Student: The target is a DUF732 domain-containing protein from Mycobacterium, possibly just one domain of it: MGVYLSRDKTATSPGPQTVTISASSAAIAPADGADAQFLSLLDGYGIKDNGKAAIRQRFMELGHHTCFLLLPPRPQSLELTVNNILSAQDQDTAAGNRWPMRFTHDDAEHLAQSAITAYCPSAQK

The starting binder is a nanobody: QVQLQESGGGLVQAGGSLRLSCAASGSINIDNVMGWYRQAPGKEREFVAAINWAGIALYADSVKGRFTISRDNAKNTVYLQMNSLKPEDTAVYYCAVTDLGLALKPYWGQGTQVTVSS

The predicted pose of the binder on its target:
């Protein structure tokens, strides 16, 4: 059962009724070009997918969601976000989905910074 | 353990509108992002829009101003209102729910076809 907002008697989530805030300007919109920008930034940092589409898609997933970790309502520090990226690699490895390189802390930080630049520059910290 | 039920796809003429819905059931962390991706034949799946539980949304540039994402947290349901549709919007649209926990791994729906004829 989901823990967030519900009309049944399950645990109360933040804002028990309010739902449609999408018009409140996501001032940072990812674009088709933003994915290309993100991947170009990763390549510049030496973060490799080795031509594997599944890895490229995984990196873009991480990039897209990095912004949500940094945005309201509970923005995390960049350091915590970096640790979440490293943990995602560990969990992928345990599941048999090894990335082509072992991320260092700097690699994860570069991925997060690239995502901010490409997808949500207003979330810079 | 998350199940996603998409609906609302179909055939529409260019300039028309469609509204997609995706209801999520199962164990869903409150810190989640619901979103839409699409995949046209012969192309990689691409991001369309996503919205967190507080209503903060991100959009792909190609759909900004034409598509609006929203969610009803009481129903665990995300919506995509698609206006001013173009033939290039033709794709299978996939609902995704991502736990913002350590794995950041989406759960995917089965997809719903949107076809925009000229």
């Amino acid at each position: 059962m989901g823990v967030y907002l519900s009309r049944d008697k399950t645990a109360t989530s933040p804002g028990p009724q309010t739902v449609t805030i999408s018009a409140s300007s996501a001032a940072i919109a990812p674009a088709d070009g933003a994915d290309a920008q993100f991947l170009s930034l990763l390549d510049g940092y030496g973060i490799k997918d080795n031509g594997k589409a599944a890895i490229r898609q995984r990196f873009m997933e991480l990039g897209h969601h990095t912004c949500f970790l940094l945005l309201p309502p509970r923005p995390q520090s960049l350091e915590l976000t970096v640790n979440n990226i490293l943990s995602a690699q560990d969990q992928d490895t345990a599941a048999g989905n090894r990335w082509p390189m072992r991320f260092t802390h700097d690699d994860a930080e570069h991925l997060a910074q690239s995502a901010i630049t490409a997808y949500c520059p207003s979330a810079q910290k | 353990q998350v199940q996603l039920q998409e609906s609302g796809g179909g055939l529409v003429q260019a300039g028309g509108s469609l509204r997609l819905s995706c209801a999520a059931s199962g164990s869903i962390n409150i810190d989640n992002v619901m979103g839409w991706y699409r995949q046209a034949p012969g192309k990689e799946r691409e991001f369309v829009a996503a919205i967190n539980w507080a209503g903060i949304a991100l959009y792909a540039d190609s759909v900004k101003g034409r598509f609006t994402i929203s969610r009803d947290n009481a129903k665990n349901t995300v919506y995509l209102q698609m206006n001013s549709l173009k033939p290039e919007d033709t794709a299978v649209y996939y609902c995704a729910v991502t736990d913002l926990g350590l794995a950041l791994k989406p759960y995917w729906g089965q997809g719903t076809q949107v076809t925009v004829s000229s």

Where do they meet?

Tutor: Mainly on the target's helices, around R58, E61, L62, H64, H65, F68 and L69, and on the loop from L71 to R74. Numbering runs sequentially along each chain, without an antibody scheme. All structures here are computed, and the binding outcomes are predictions drawn from them, not measurements. Each trial is compared with the parent, the best design so far.

Student: The binder's G26, in CDR1, has no steady target contact. How does G26V look for binding?

Tutor: Promising: predicted binding improves, so this becomes the parent. V26 has no steady contact either, but the pose shifts, bringing binder I30 against target R74, binder L58 against target H64 and binder A103 against target A88. Any benefit is presumably indirect, perhaps from a less flexible loop.

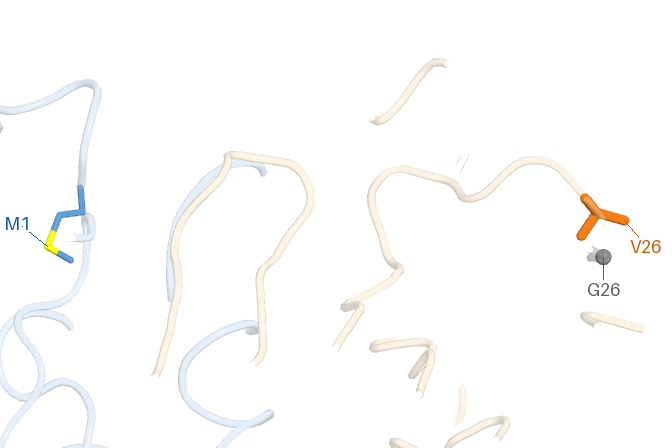
G26V near target M1, with the old side chain gray, the new one orange and target residues blue. Throughout, dashed lines are the polar contacts of just the one model drawn; some don't hold up in repeat predictions, and the text doesn't count them.

Student: In CDR3, A103 rests against target S87, A88 and Q91, L104 against L62 and H65, and both backbones hydrogen-bond to target R58. A57, in CDR2, makes no lasting contact. Would A57M, A103Y and L104D together disrupt binding?

Tutor: Yes, predicted binding is severely disrupted, and no reliable pose emerges. Burying aspartate in a leucine's place could be costly, as could tyrosine's bulk, but the substitutions can't be judged separately.

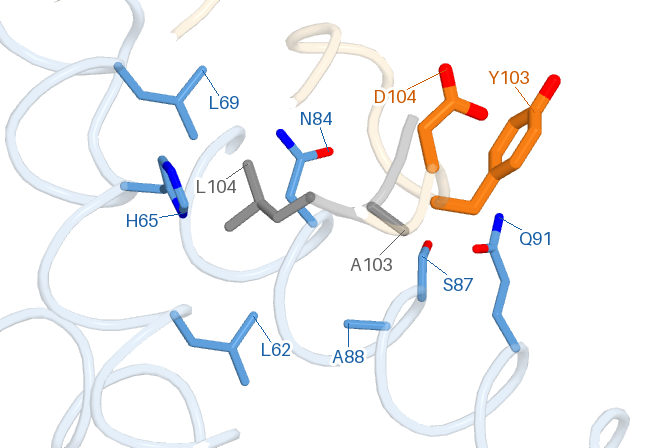
A103Y and L104D laid onto the parent's pose, near target L62, H65, S87, A88 and Q91.

Student: N52, in CDR2, lies against target F68 and hydrogen-bonds to the backbone of target P72. Does N52A bring about stronger binding than the parent's?

Tutor: No, modelled binding weakens sharply, with no convincing placement. Alanine lacks the amide for that hydrogen bond and offers F68 less surface, so asparagine probably anchors this loop.

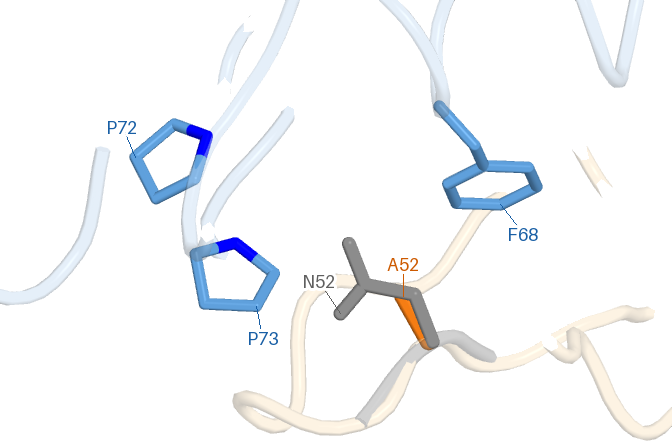
N52A laid onto the parent's pose, beside target F68, P72 and P73.

Student: Back to L104, which touches target L62 and H65 and bonds to R58 through its backbone. What happens to affinity with L104F alone?

Tutor: Predicted affinity holds about steady, and the parent stays. In a shifted pose, the ring meets target H65, L69 and N84, but gives up L62 and the R58 bond, while binder A103 leaves target A88. Gains and losses seem to cancel.

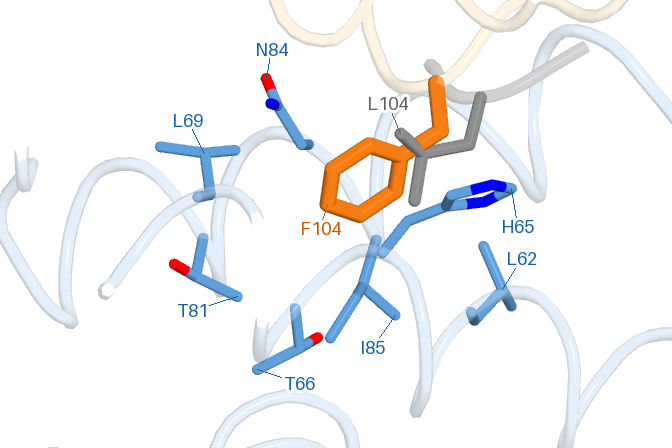
L104F among target L62, H65, L69 and N84.

Student: What's the likely effect of A57T, L58N and A103G? A57 has no steady partner, L58 in CDR2 touches target H64, and A103 contacts target R58, S87, A88 and Q91.

Tutor: Likely a large loss in binding, with no dependable pose. Making position 58 polar may spoil its packing, though the other substitutions could contribute.

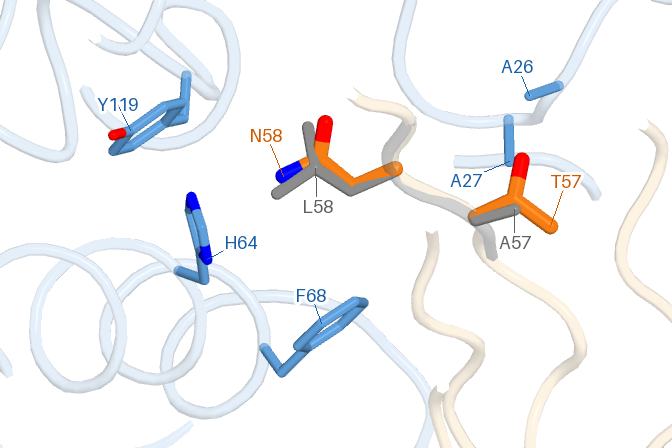
L58N and A57T laid onto the parent's pose, near target A26, A27, H64 and F68.

Student: V33, in CDR1, sits against target H65 and F68. How does V33I look together with A57T, at that uncontacted position, and L58R, beside target H64?

Tutor: Very poor; predicted binding deteriorates greatly, again without a trustworthy pose. Isoleucine might crowd a snug spot, and arginine puts charge where leucine packs. A57T is shared with the previous trial, so it is a suspect too.

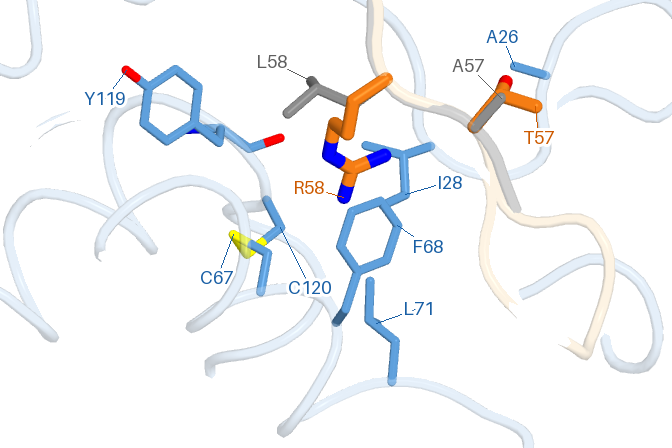
L58R and A57T laid onto the parent's pose, near target A26, I28, F68 and L71.

Student: Would A103G, L104F and P106R disrupt binding? In this CDR3 stretch, A103 touches target S87, A88 and Q91, L104 touches L62 and H65, both bond to R58, and P106 only grazes E61.

Tutor: No, they enhance predicted binding, and all carry forward. The pose shifts: G103's backbone hydrogen-bonds to target Q91, and F104 nestles against target L62, H65, L69 and N84. R106 forms salt bridges with target E61 and D92, while lying against the like-charged R58. Binder E44 also reaches target A54. The salt bridges are a plausible reason, since L104F alone changes little, but neither P106R nor A103G is isolated.

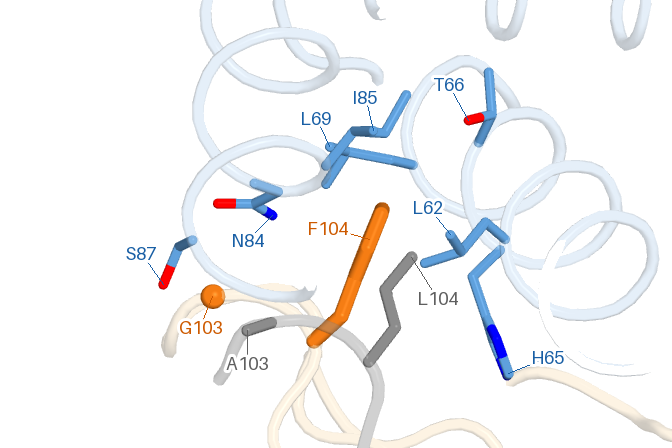
L104F and A103G near target L62, H65, L69, N84 and S87.

Student: The binder's A54, in CDR2, leans on target P73. Does A54G give stronger binding than the new parent's?

Tutor: Yes, stronger binding is predicted, making this the parent. The pose moves and G54 merely brushes P73, so the contacts don't explain the gain. Glycine may let the loop turn more comfortably.

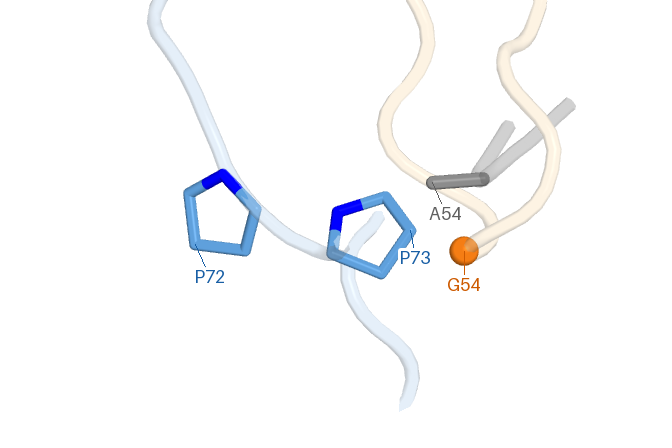
A54G beside target P72 and P73.

Student: G103 now makes a backbone hydrogen bond to target Q91. What happens to affinity when G103H is introduced?

Tutor: Predicted affinity falls steeply. H103 touches target S87 but loses the Q91 bond. Binder R106 loses its salt bridge to target D92, and binder V33 leaves target H65. New contacts elsewhere, including binder D61 with target A34's backbone, apparently don't compensate. A side chain here may unsettle CDR3's fit.

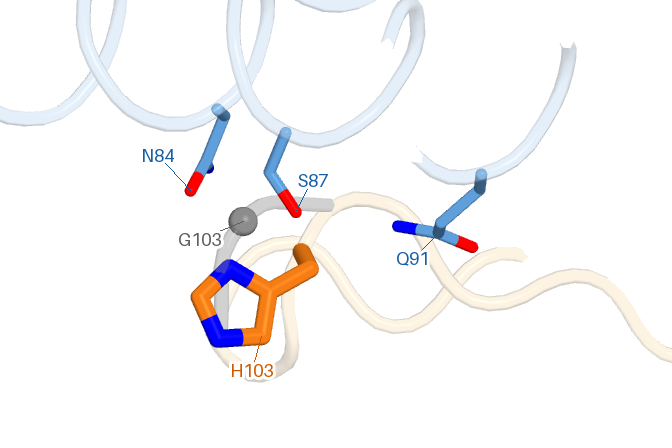
G103H near target N84, S87 and Q91.

Student: D31, in CDR1, forms a salt bridge with target R74. What's the likely effect of D31S?

Tutor: Likely a loss in binding, though a milder one. Serine still hydrogen-bonds to R74, but binder V33 slips off target H65. A neutral hydroxyl seems an incomplete replacement for a negative charge.

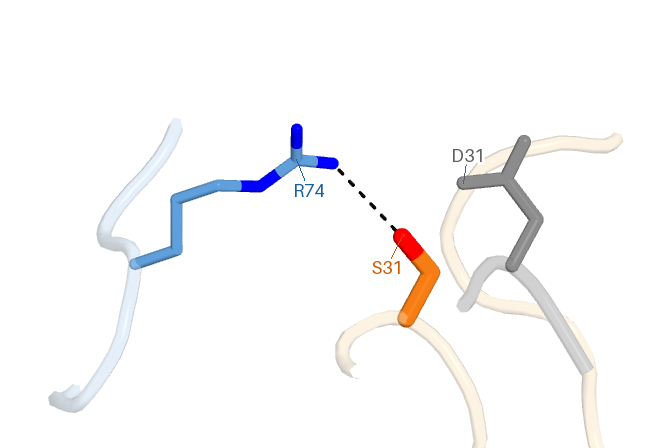
D31S facing target R74.

Student: And V33 itself, packed against target H65 and F68: how does V33N look?

Tutor: Very poor; modelled binding deteriorates badly. The pose shifts, and N33 keeps F68 but loses H65. Those rings probably suit a compact hydrophobic partner better than an amide that must shed water.

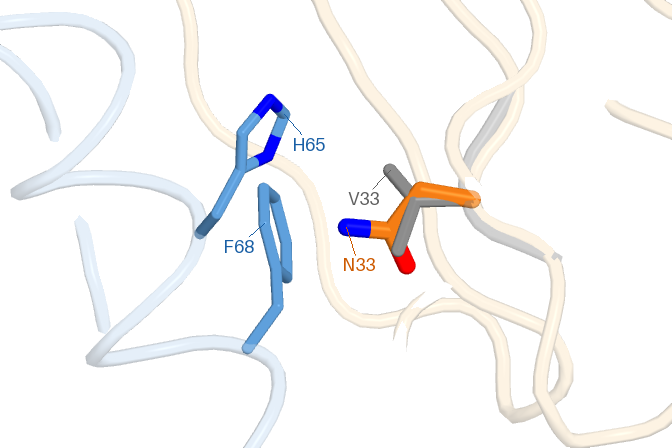
V33N beside target H65 and F68, with the parent laid onto the new pose.

Student: In CDR3, L100 touches target H65, F68 and L69 and bonds to N84 through its backbone, while F104 touches L62, H65 and N84. G55, in CDR2, has no steady contact. Would G55N, L100G and F104M disrupt binding?

Tutor: Yes, heavily, by prediction. N55 finds no partner and M104 keeps phenylalanine's neighbours, but G100 only skims target H65, L69 and N84. As the pose shifts, binder T98 loses its hydrogen bond to target H65, and framework Y37 and E44 leave target E61 and A54. Removing leucine's bulk is the likeliest cause, though it isn't isolated.

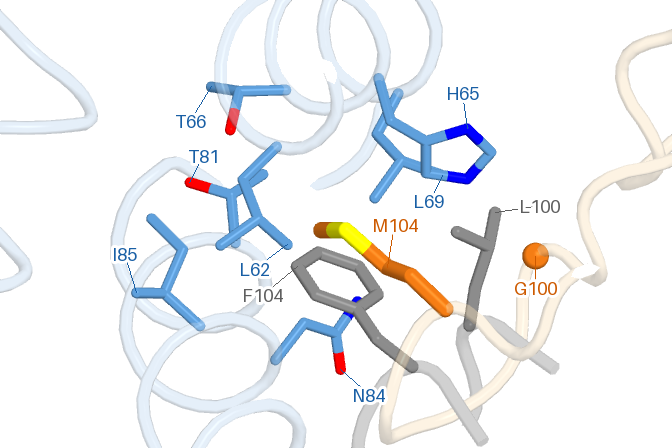
F104M and L100G near target L62, H65, L69 and N84.

Student: N29, in CDR1, and A57 lack steady contacts, while F104 meets target L62, H65 and N84. Do N29T, A57T and F104L strengthen binding?

Tutor: No, predicted binding weakens greatly. T29 stays clear, T57 grazes target S24, A26 and I28, and binder I56 picks up target A27. L104 keeps target H65 and N84 but trades L62 for L69. These modest changes don't explain the drop well. Leucine and phenylalanine are comparable in an earlier parent, and every variant carrying A57T fares badly, though always with other substitutions.

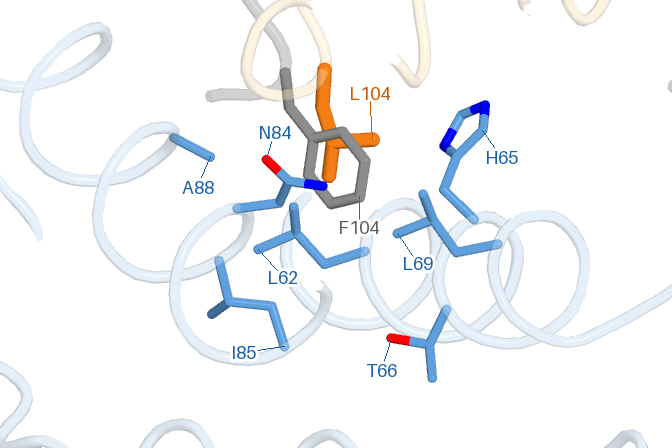
F104L among target L62, H65, L69 and N84.

Student: Returning to G103 and its backbone bond to target Q91, what happens to affinity with G103D?

Tutor: Computed affinity falls a long way, although that bond survives. Binder E46 gains target Q57, while binder V33 loses target H65. The bond alone evidently isn't enough; as with histidine, glycine's small size or backbone freedom may be what is missed.

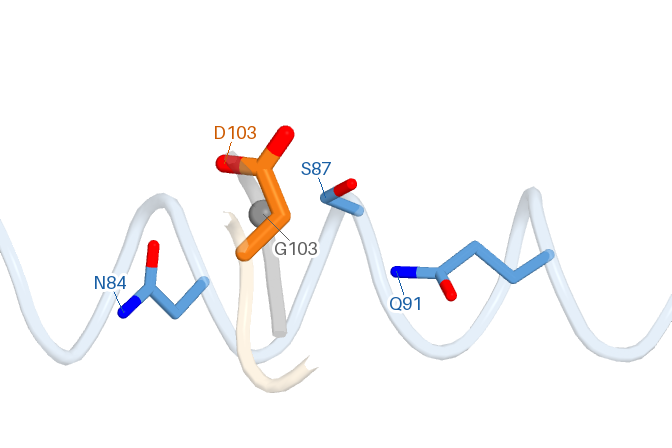
G103D near target N84, S87 and Q91.

Student: I56, in CDR2, touches target L71 and P72, L58 touches H64 and F68, and G103 bonds to Q91. What's the likely effect of I56Y, L58N and G103Y?

Tutor: Likely a large loss in binding. In a shifted pose, Y56 keeps only L71, N58 retains leucine's neighbours, and Y103 keeps the Q91 bond while touching target N84 and S87. Binder R106 loses target R58 and D92, despite new framework contacts elsewhere. This fits the other replacements of G103, but the CDR2 substitutions may share the blame.

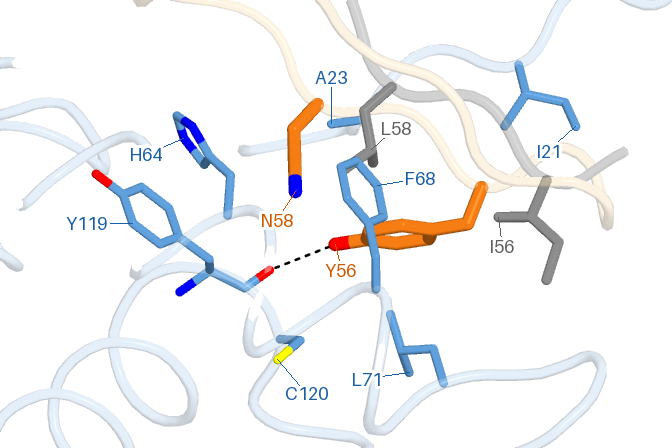
I56Y and L58N near target H64, F68 and L71.

Student: Which design comes out best overall?

Tutor: The one carrying G26V, A54G, A103G, L104F and P106R. It is predicted to bind far better than the start, with a confidently modelled interface: QVQLQESGGGLVQAGGSLRLSCAASVSINIDNVMGWYRQAPGKEREFVAAINWGGIALYADSVKGRFTISRDNAKNTVYLQMNSLKPEDTAVYYCAVTDLGLGFKRYWGQGTQVTVSS

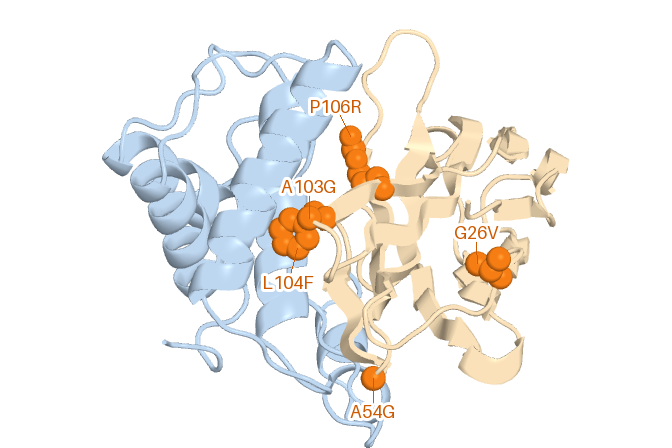
The final complex, with the target pale blue, the binder pale orange and side chains that differ from the start as orange spheres.

Student: So what does this target want from a binder?

Tutor: The predictions favor hydrophobic cover for target L62, H64, H65, F68 and L69, supplied by binder V33, L58, L100 and F104, with T98 hydrogen-bonding to H65. At the target's loop, they favor binder N52 bonding to P72's backbone and an acidic D31 facing R74. They also favor valine at binder position 26, glycine at 54 and, as a package with F104, glycine at 103 and an arginine at 106 reaching target E61 and D92.

They argue against alanine at 52, asparagine at 33, losing the charge at 31, and bulky or acidic side chains at 103. Polar residues at 58, threonine at 57, glycine at 100 and aspartate at 104 also look risky, though that evidence comes only from combined substitutions.